# Minibinder mutants against a large polyvalent protein associated domain-containing protein

Target sequence: MKYEIYQLKEDTMEQVKLRFMASDQAAALGGIHRENYRLVYEGNVETRKDAQQTLDGLFRRFNIDRPEGFEGHSLSVSDIIYLADGESSGWWFCDAYGWKLLSGEEWGQT

Starting binder, the first reference: HLTPREKKVIRVTVQLGNFAAAYQRVVGIIEAIRNDGSLSEEEKARKVAKAKLRLVAYENWRRELLEEL

This is the structural model for those sequences.
Amino acid sequence: MKYEIYQLKEDTMEQVKLRFMASDQAAALGGIHRENYRLVYEGNVETRKDAQQTLDGLFRRFNIDRPEGFEGHSLSVSDIIYLADGESSGWWFCDAYGWKLLSGEEWGQT
Amino acid sequence: HLTPREKKVIRVTVQLGNFAAAYQRVVGIIEAIRNDGSLSEEEKARKVAKAKLRLVAYENWRRELLEEL
């Protein structure tokens, strides 16, 4: 299964203020928008029982045993992971606890 | 006209404030899990371990932010 890791840009104060914020804080600050994010890594991971377990494994890997070539900050709250797996496909926001599946309208809007 | 260095200092300062608030939120989540009478001790341990990984990430962020200064 392919995955992509996205992190907030740092080009505007709006983007800077969103870094490390949970999803409810991001909503209060104008929401989560693709235009504010940059791709920092892509790779492949074996599918687990469900998307949450896959995402938790990636979170552990990118904080405890980071692979070479990772160009972003440590994987953290406010980061987004795209999973390209039929039933588990989607953009997942790293929340304060757990993961939030973003709607196509939220993530697809510019 | 802010220099690139001055812009960086402002950004890091804002994000350190975000870190302080966000870190305490996760500490509160851990406390809520530990006090949740509907969870077994095994369920509590799993949930706390998962939340503690968020704390590890915040410590990495703090270190990385401070290194930029």
């Amino acid at each position: 299964m392919k995955y992509e890791i996205y992190q907030l840009k740092e080009d505007t104060m709006e983007q800077v203020k969103l870094r490390f914020m949970a999803s409810d804080q991001a909503a209060a600050l104008g929401g989560i928008h693709r235009e504010n994010y940059r791709l920092v890594y892509e790779g492949n991971v074996e599918t687990r029982k469900d998307a949450q377990q896959t995402l938790d494994g990636l979170f552990r890997r990118f904080n405890i045993d980071r692979p070479e070539g990772f160009e972003g900050h440590s994987l953290s709250v406010s980061d987004i992971i795209y999973l390209a797996d039929g039933e588990s496909s989607g953009w997942w926001f790293c929340d304060a606890y757990g993961w939030k599946l973003l709607s196509g309208e939220e993530w697809g809007q510019t | 006209h802010l220099t690139p260095r001055e812009k960086k200092v402002i950004r890091v300062t804002v994000q350190l404030g975000n870190f302080a608030a966000a870190y305490q939120r996760v500490v509160g989540i851990i406390e809520a899990i530990r006090n949740d009478g509907s969870l077994s001790e095994e369920e509590k341990a799993r949930k706390v371990a998962k939340a503690k990984l968020r704390l590890v990430a915040y410590e990495n962020w703090r270190r990385e932010l401070l290194e930029e200064l």

All structures here are computer models, and the binding outcomes drawn from them are predictions, not measurements.

## 1. Ile29Val and Glu64Thr

Problem: Binder Ile29 rests on target Ala96 and Tyr97, while binder Glu64 forms a salt bridge with target Arg66 and hydrogen-bonds to Ser74. Do Ile29Val and Glu64Thr together compromise binding?

Solution: Yes, predicted binding is severely compromised. The mutant has no reliable placement on the target, so its contacts are unknown, and this pair alone cannot show which mutation is responsible.

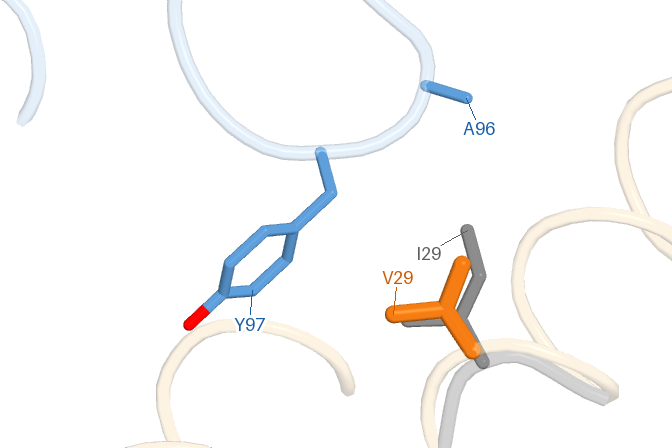
Ile29Val overlaid on the reference pose, with the old side chain gray, the new one orange, and target Ala96 and Tyr97 blue. Dashes in these pictures mark polar contacts in a single prediction; the description keeps to bonds found in a majority of the models.

## 2. Asn18Leu and Leu53Met

Problem: In the binder's first helix, Asn18 hydrogen-bonds to the backbone of target Lys17 and Arg19 and touches Met21. In its second, Leu53 lies against target Phe59 and Arg60. Gain, loss or no change from Asn18Leu with Leu53Met?

Solution: A predicted gain, and this mutant becomes the reference. Leu18 trades the hydrogen bonds for packing against target Lys17, while Met53 keeps leucine's partners and adds target Ile64. Broader nonpolar contact may explain the gain, though neither mutation can take sole credit.

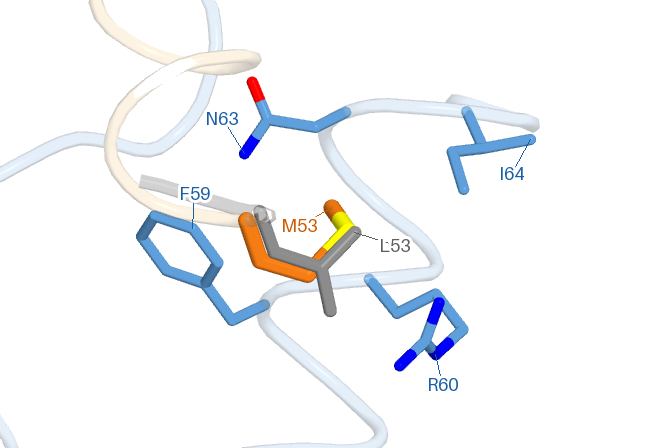
Leu53Met with target Phe59, Arg60, Asn63 and Ile64.

## 3. Gln15Leu

Problem: Binder Gln15 touches target Val16 and hydrogen-bonds to its backbone. For binding, is Gln15Leu an upgrade or a downgrade?

Solution: A large predicted downgrade. Leu15 contacts target Val16 and Arg19, but its side chain cannot form hydrogen bonds. Packing apparently does not make up for the lost link to the backbone.

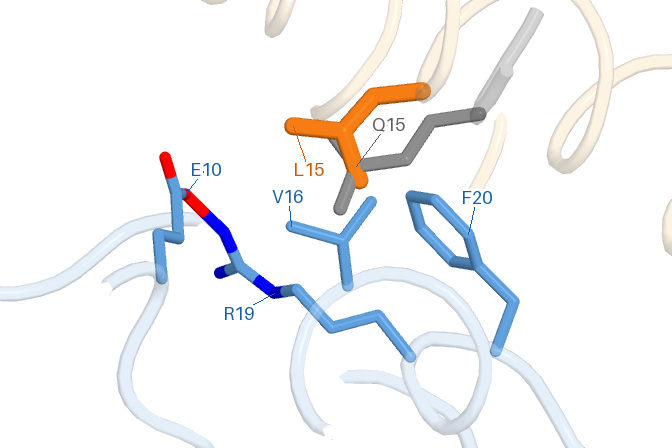
Gln15Leu with target Glu10, Val16, Arg19 and Phe20.

## 4. Trp61Gly

Problem: In the reference, Trp61 of the binder's second helix leans on target Phe20. How would you describe the impact of Trp61Gly on binding?

Solution: Strongly positive in the prediction, making this the new reference. Gly61 only grazes target Arg19, so new contacts do not explain the result. Glycine usually destabilizes helices, but removing the bulky ring may let the surrounding interface settle better.

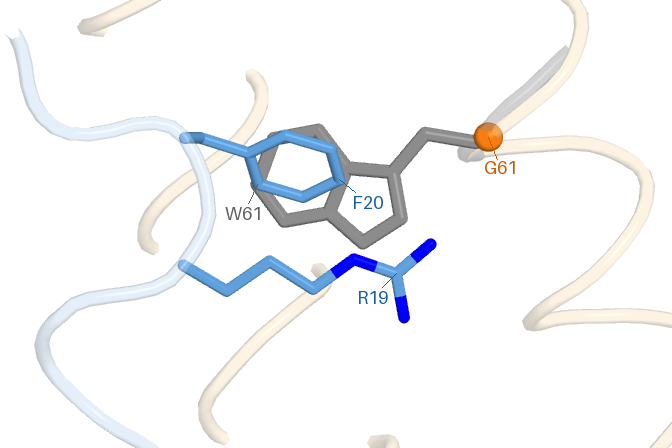
Trp61Gly beside target Arg19 and Phe20.

## 5. Arg54Leu

Problem: Binder Arg54 lies against target Phe59, Val77 and Cys94 and hydrogen-bonds to the backbone of Asp95 and Gly98. Suppose someone swaps in Arg54Leu. Would that be an upgrade for binding?

Solution: No, a steep predicted downgrade, with no dependable model of the complex. Leucine lacks arginine's reach and hydrogen-bond donors, so the binder probably loses an anchor on this target loop.

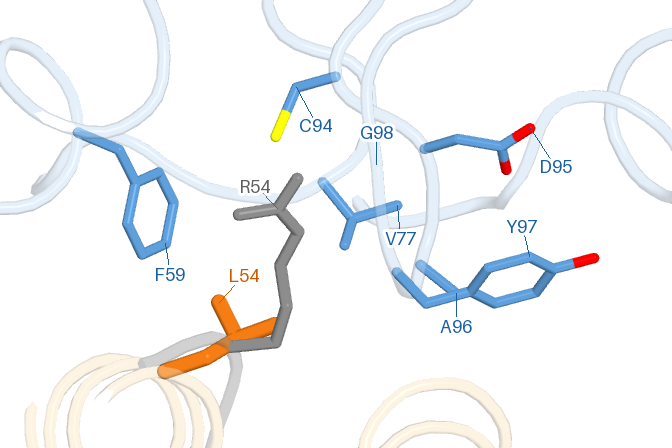
Arg54Leu with target Phe59, Val77, Cys94, Asp95 and Gly98.

## 6. Gln15Glu

Problem: Binder Gln15 now touches target Val16 and Arg19, still hydrogen-bonding to the Val16 backbone. Is Gln15Glu something I'd regret ordering, binding-wise?

Solution: Probably; predicted binding gets much worse. Glu15 gains a salt bridge with target Arg19, but loses the backbone bond and sits near the negative charge of target Glu10. Like leucine, charged glutamate has no side-chain donor, which suggests that glutamine's amide is what matters.

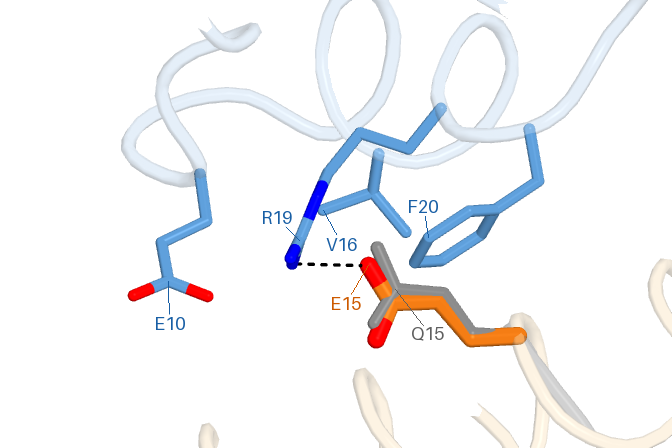
Gln15Glu among target Glu10, Val16 and Arg19.

## 7. Phe19Ala

Problem: Phe19, in the binder's first helix, sits against target Phe20. Does Phe19Ala compromise binding?

Solution: It doesn't; it strengthens predicted binding and is carried into the reference. Ala19 still touches target Phe20, although binder Tyr58 loses its hydrogen bond to that residue's backbone and binder Val14 parts from target Met13. The contacts offer no clear explanation; perhaps a methyl group fits more easily than a ring.

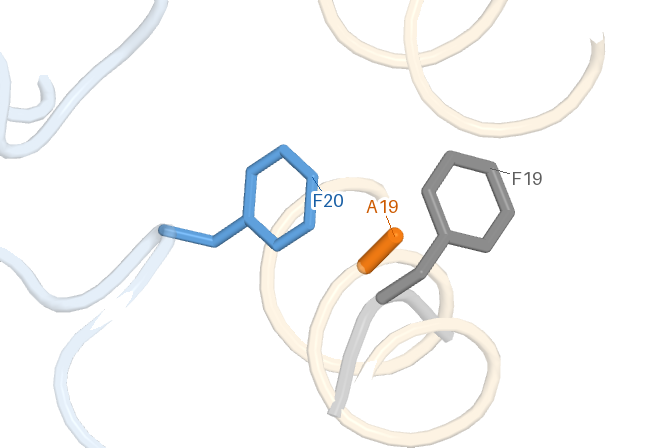
Phe19Ala next to target Phe20.

## 8. Leu18Gln

Problem: Binder Leu18 rests against target Lys17 and Met21. Gain, loss or no change from Leu18Gln?

Solution: Essentially no predicted change, so the reference keeps leucine. Gln18 retains both contacts and adds hydrogen bonds to the backbone of target Val16 and Arg19. These may only repay the cost of taking the amide out of water.

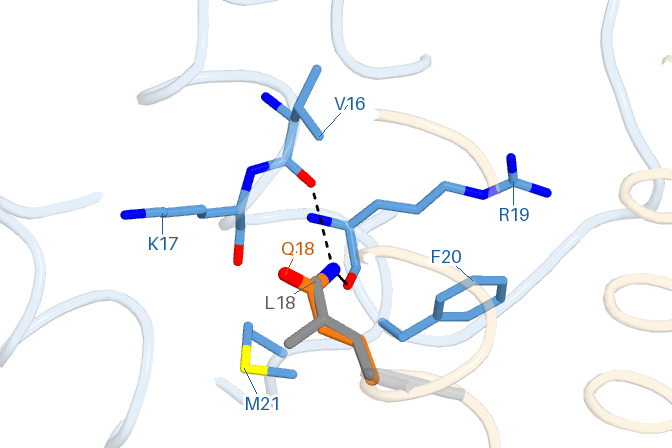
Leu18Gln with target Val16, Lys17, Arg19 and Met21.

## 9. Ile33Lys

Problem: Ile33, late in the binder's first helix, just brushes target Tyr97. Is the Ile33Lys mutant an upgrade or a downgrade for binding?

Solution: Neither; it is a sideways move in the prediction and is not kept. Lys33 lies against target Tyr97, and binder Arg54 picks up target Val77. The position is probably too peripheral for this extra contact to matter.

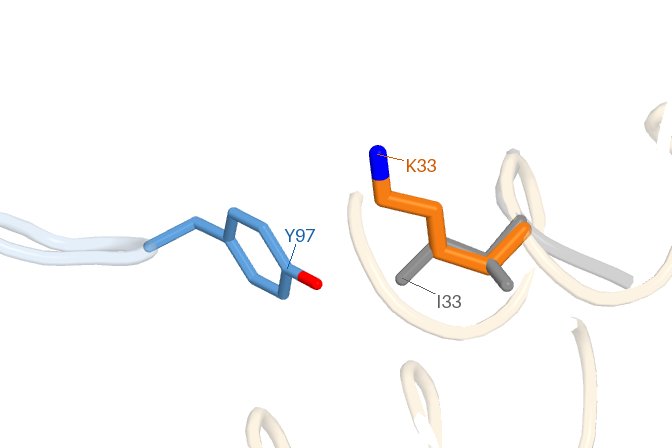
Ile33Lys beside target Tyr97.

## 10. Met53Gln

Problem: Binder Met53 spans Phe59, Arg60 and Ile64 on a target helix. How would you describe the impact of Met53Gln on binding?

Solution: Strongly negative, as modelled. Gln53 holds on to only target Phe59, and binder Ile29, Lys50 and Ala51 lose packing against target Ala96, Asp56 and Tyr97, respectively. Glutamine is about as long as methionine, so its polar tip is the likely mismatch with this largely hydrophobic patch.

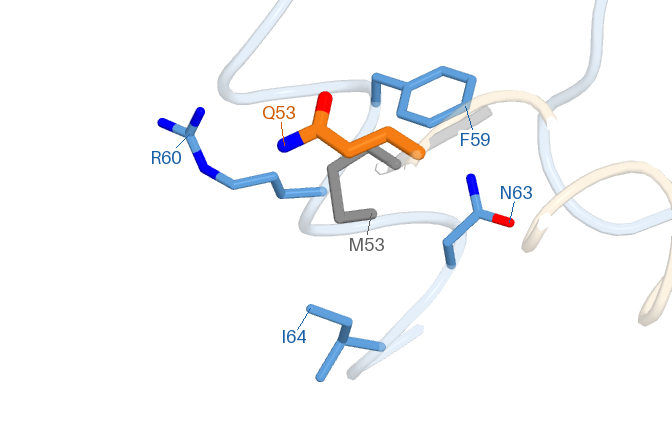
Met53Gln with target Phe59, Arg60 and Ile64.

## 11. Glu64Thr

Problem: Near the end of the binder's second helix, Glu64 pairs with target Arg66 and hydrogen-bonds to the backbone and side chain of Ser74. Suppose someone swaps in Glu64Thr alone. Would that be an upgrade?

Solution: No, a major downgrade in predicted binding. Thr64 makes no lasting contact with the target, presumably because it is short and uncharged. This mutation could therefore account for the first mutant's result, leaving the effect of Ile29Val unresolved.

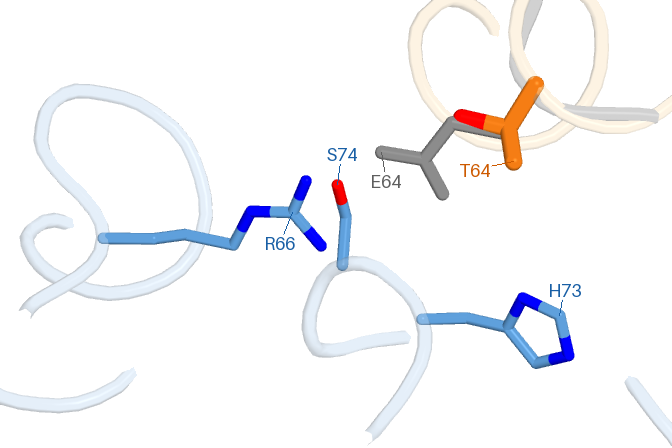
Glu64Thr with target Arg66, His73 and Ser74.

## 12. Arg11Tyr and Arg54Leu

Problem: Binder Arg11 forms a salt bridge with target Glu10 and touches Val16. Binder Arg54 contacts target Phe59 and Cys94 and bonds to the backbone of Asp95 and Gly98. Would I regret ordering Arg11Tyr with Arg54Leu?

Solution: Probably; computed binding is far worse. Tyr11 finds no stable partner, and Leu54 touches target Asn63 instead. Binder Gln15 also loses its backbone bond, and binder Arg25 its salt bridge with target Asp24. Since Arg54Leu is damaging alone in mutant 5, the contribution of Arg11Tyr is uncertain.

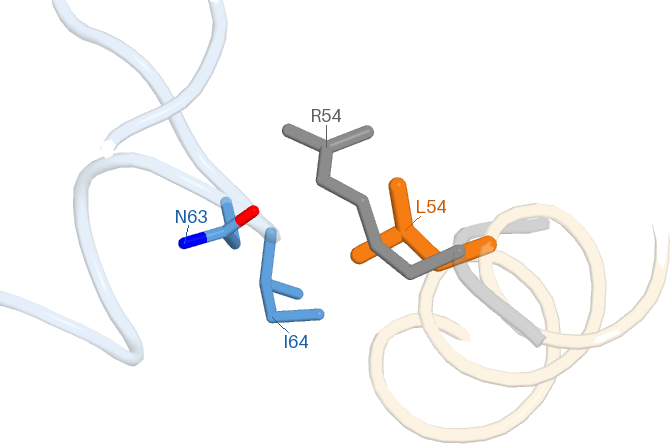
Arg54Leu near target Asn63 and Ile64, with the reference binder overlaid on the mutant's pose.

## 13. Val56Leu

Problem: Val56, in the binder's second helix, makes only glancing contact with target Asn63. Does Val56Leu compromise binding?

Solution: No, predicted binding is intact and about the same, so the reference stands. Leu56 reaches target Ile64. Binder Met53 already contacts that residue, which may leave little to gain from another nonpolar neighbor.

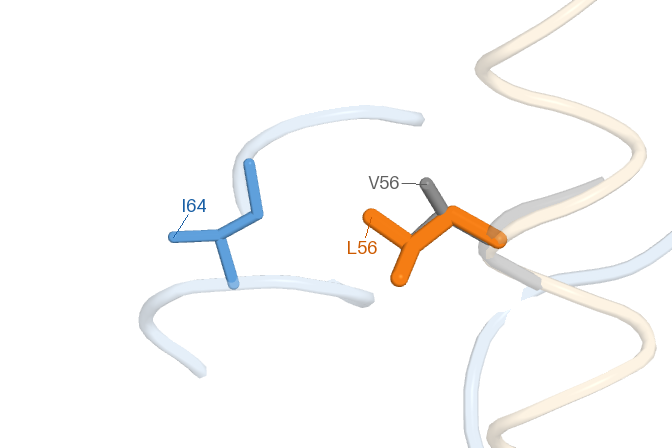
Val56Leu beside target Ile64.

## 14. Leu18Ala and Gly61Gln

Problem: Binder Leu18 touches target Lys17 and Met21, while binder Gly61 scarcely meets target Arg19. Gain, loss or no change from Leu18Ala with Gly61Gln?

Solution: A predicted loss. Ala18 contacts target Phe20 instead, and Gln61 lies against target Phe20, Ser74 and Ser76, hydrogen-bonding to the Ser74 backbone. Lost packing at position 18, renewed bulk at 61, or both could outweigh the added contacts.

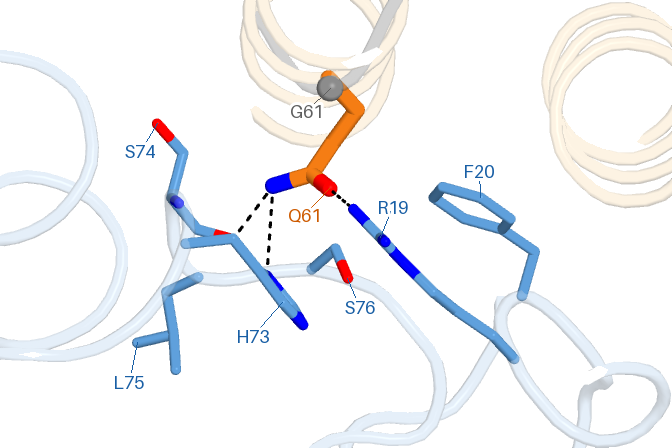
Gly61Gln with target Phe20, Ser74 and Ser76.

## 15. Ala57Asn

Problem: Ala57, on the binder's second helix, sits against target Phe59. For binding, is Ala57Asn an upgrade or a downgrade?

Solution: A large predicted downgrade. Asn57 adds contact with target Ser76 and hydrogen bonds to Asn63 and the Leu75 backbone. However, binder Ile29 loses target Ala96 and Tyr97, and binder Met53 loses target Ile64. The larger side chain may act as a wedge, making local bonds while loosening packing elsewhere.

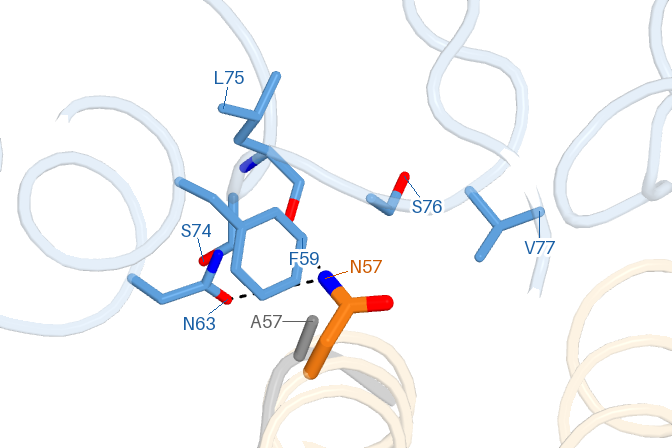
Ala57Asn among target Phe59, Asn63, Leu75 and Ser76.

## 16. Ala19Lys

Problem: Binder Ala19 touches target Phe20. How would you describe the impact of Ala19Lys on binding?

Solution: Negative, according to the prediction. Lys19 touches the same residue, so the contacts alone give no reason. With both lysine and phenylalanine trailing alanine, small size seems to be what suits this position.

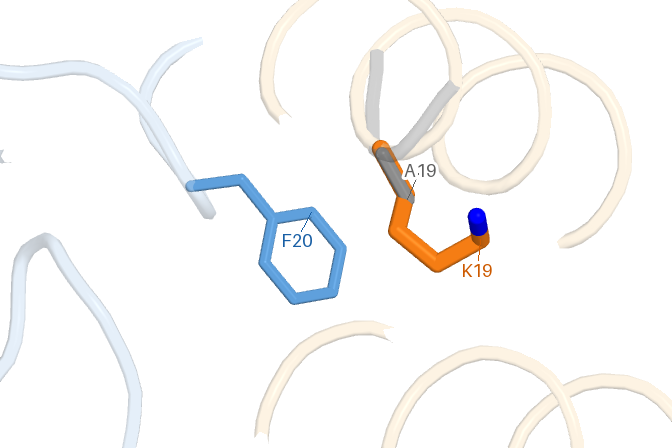
Ala19Lys next to target Phe20.

## 17. Glu64Leu

Problem: Binder Glu64 holds target Arg66 by a salt bridge and Ser74 by hydrogen bonds. Suppose someone swaps in Glu64Leu. Would that be an upgrade?

Solution: No, predicted binding drops sharply. Leu64 only skims those two residues. As with threonine, the likely cause is the missing carboxylate, which both complements the target's charge and accepts its hydrogen bonds.

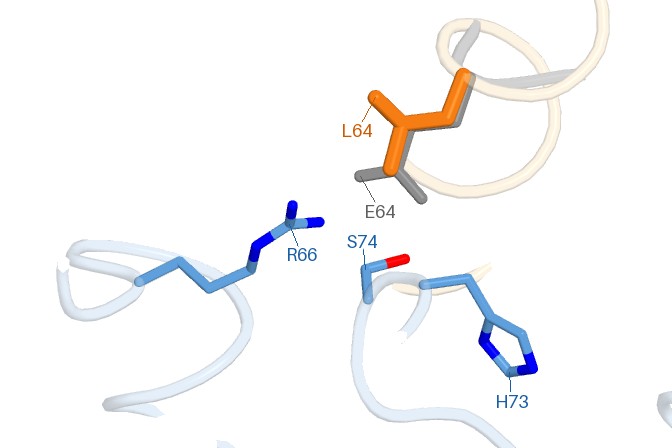
Glu64Leu with target Arg66, His73 and Ser74.

## 18. Lys50Arg

Problem: Binder Lys50 forms a salt bridge with target Asp56 and lies against Tyr97. Is Lys50Arg something I'd regret ordering?

Solution: Not really; predicted binding is about unchanged, and the reference keeps lysine. Arg50 preserves both interactions and adds a hydrogen bond to target Gln52. Either long, positive side chain appears to serve.

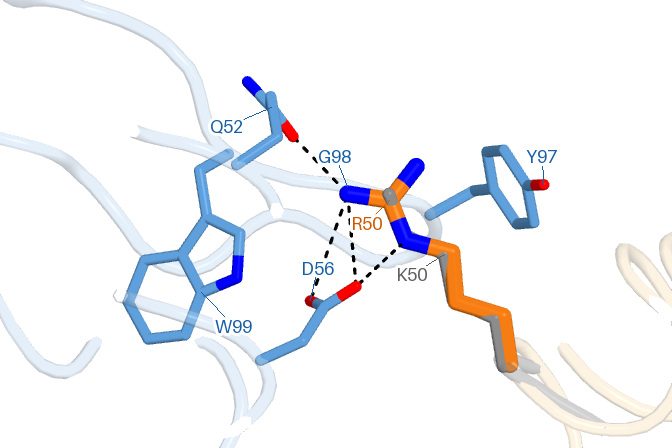
Lys50Arg with target Gln52, Asp56 and Tyr97.

## 19. Leu18Trp

Problem: Binder Leu18 lies against target Lys17 and Met21. Does Leu18Trp compromise binding?

Solution: Yes, predicted binding is compromised. Trp18 has the same partners, so the contacts leave the cause open. Since leucine and glutamine fare alike, tryptophan's bulk is a likelier cause than any change in polarity.

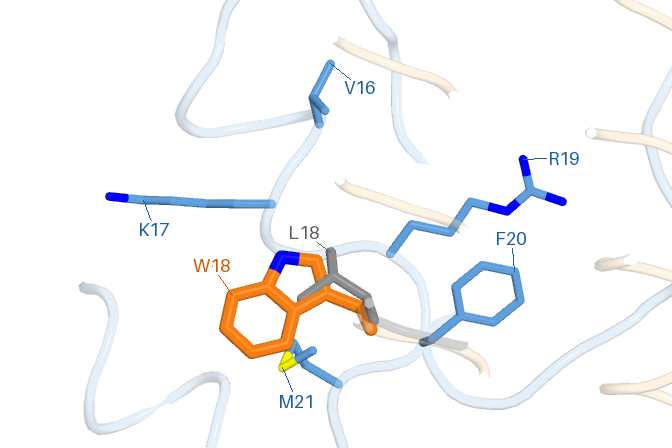
Leu18Trp with target Lys17, Phe20 and Met21.

## The best design and what the target wants

The best design of the series carries Asn18Leu, Phe19Ala, Leu53Met and Trp61Gly, and is predicted to bind far better than the starting binder.

Its sequence: HLTPREKKVIRVTVQLGLAAAAYQRVVGIIEAIRNDGSLSEEEKARKVAKAKMRLVAYENGRRELLEEL

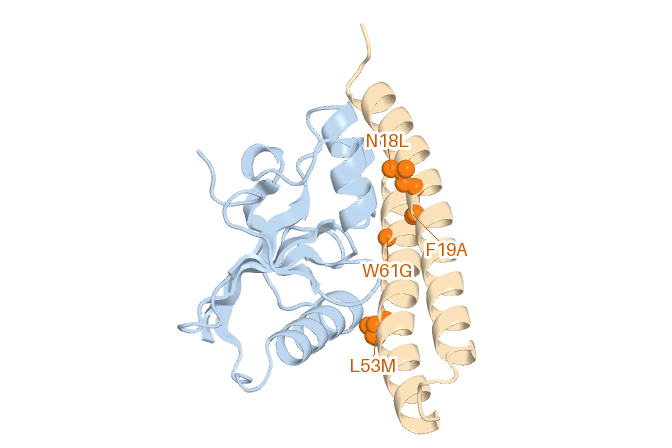
The whole final complex, with the target pale blue, the binder pale orange and side chains that differ from the start as orange spheres.

The predictions favor three polar anchors on the binder: Gln15 for the backbone of target Val16, Arg54 for the backbone of target Asp95 and Gly98, and Glu64 for target Arg66 and Ser74. They also favor a flexible, nonpolar methionine at binder position 53, across target Phe59, Arg60 and Ile64.

Around these anchors, the models prefer small binder residues, with alanine at 19 and 57 and glycine at 61, and a medium-sized leucine or glutamine at 18. Position 50 accepts lysine or arginine, and positions 33 and 56 tolerate the swaps tried.

The predictions argue against replacing the polar anchors, putting a polar tip at 53, or adding bulk at 18, 19, 57 or 61. A new hydrogen bond or salt bridge is no assurance of better predicted binding, especially when it comes at the expense of contacts already in place.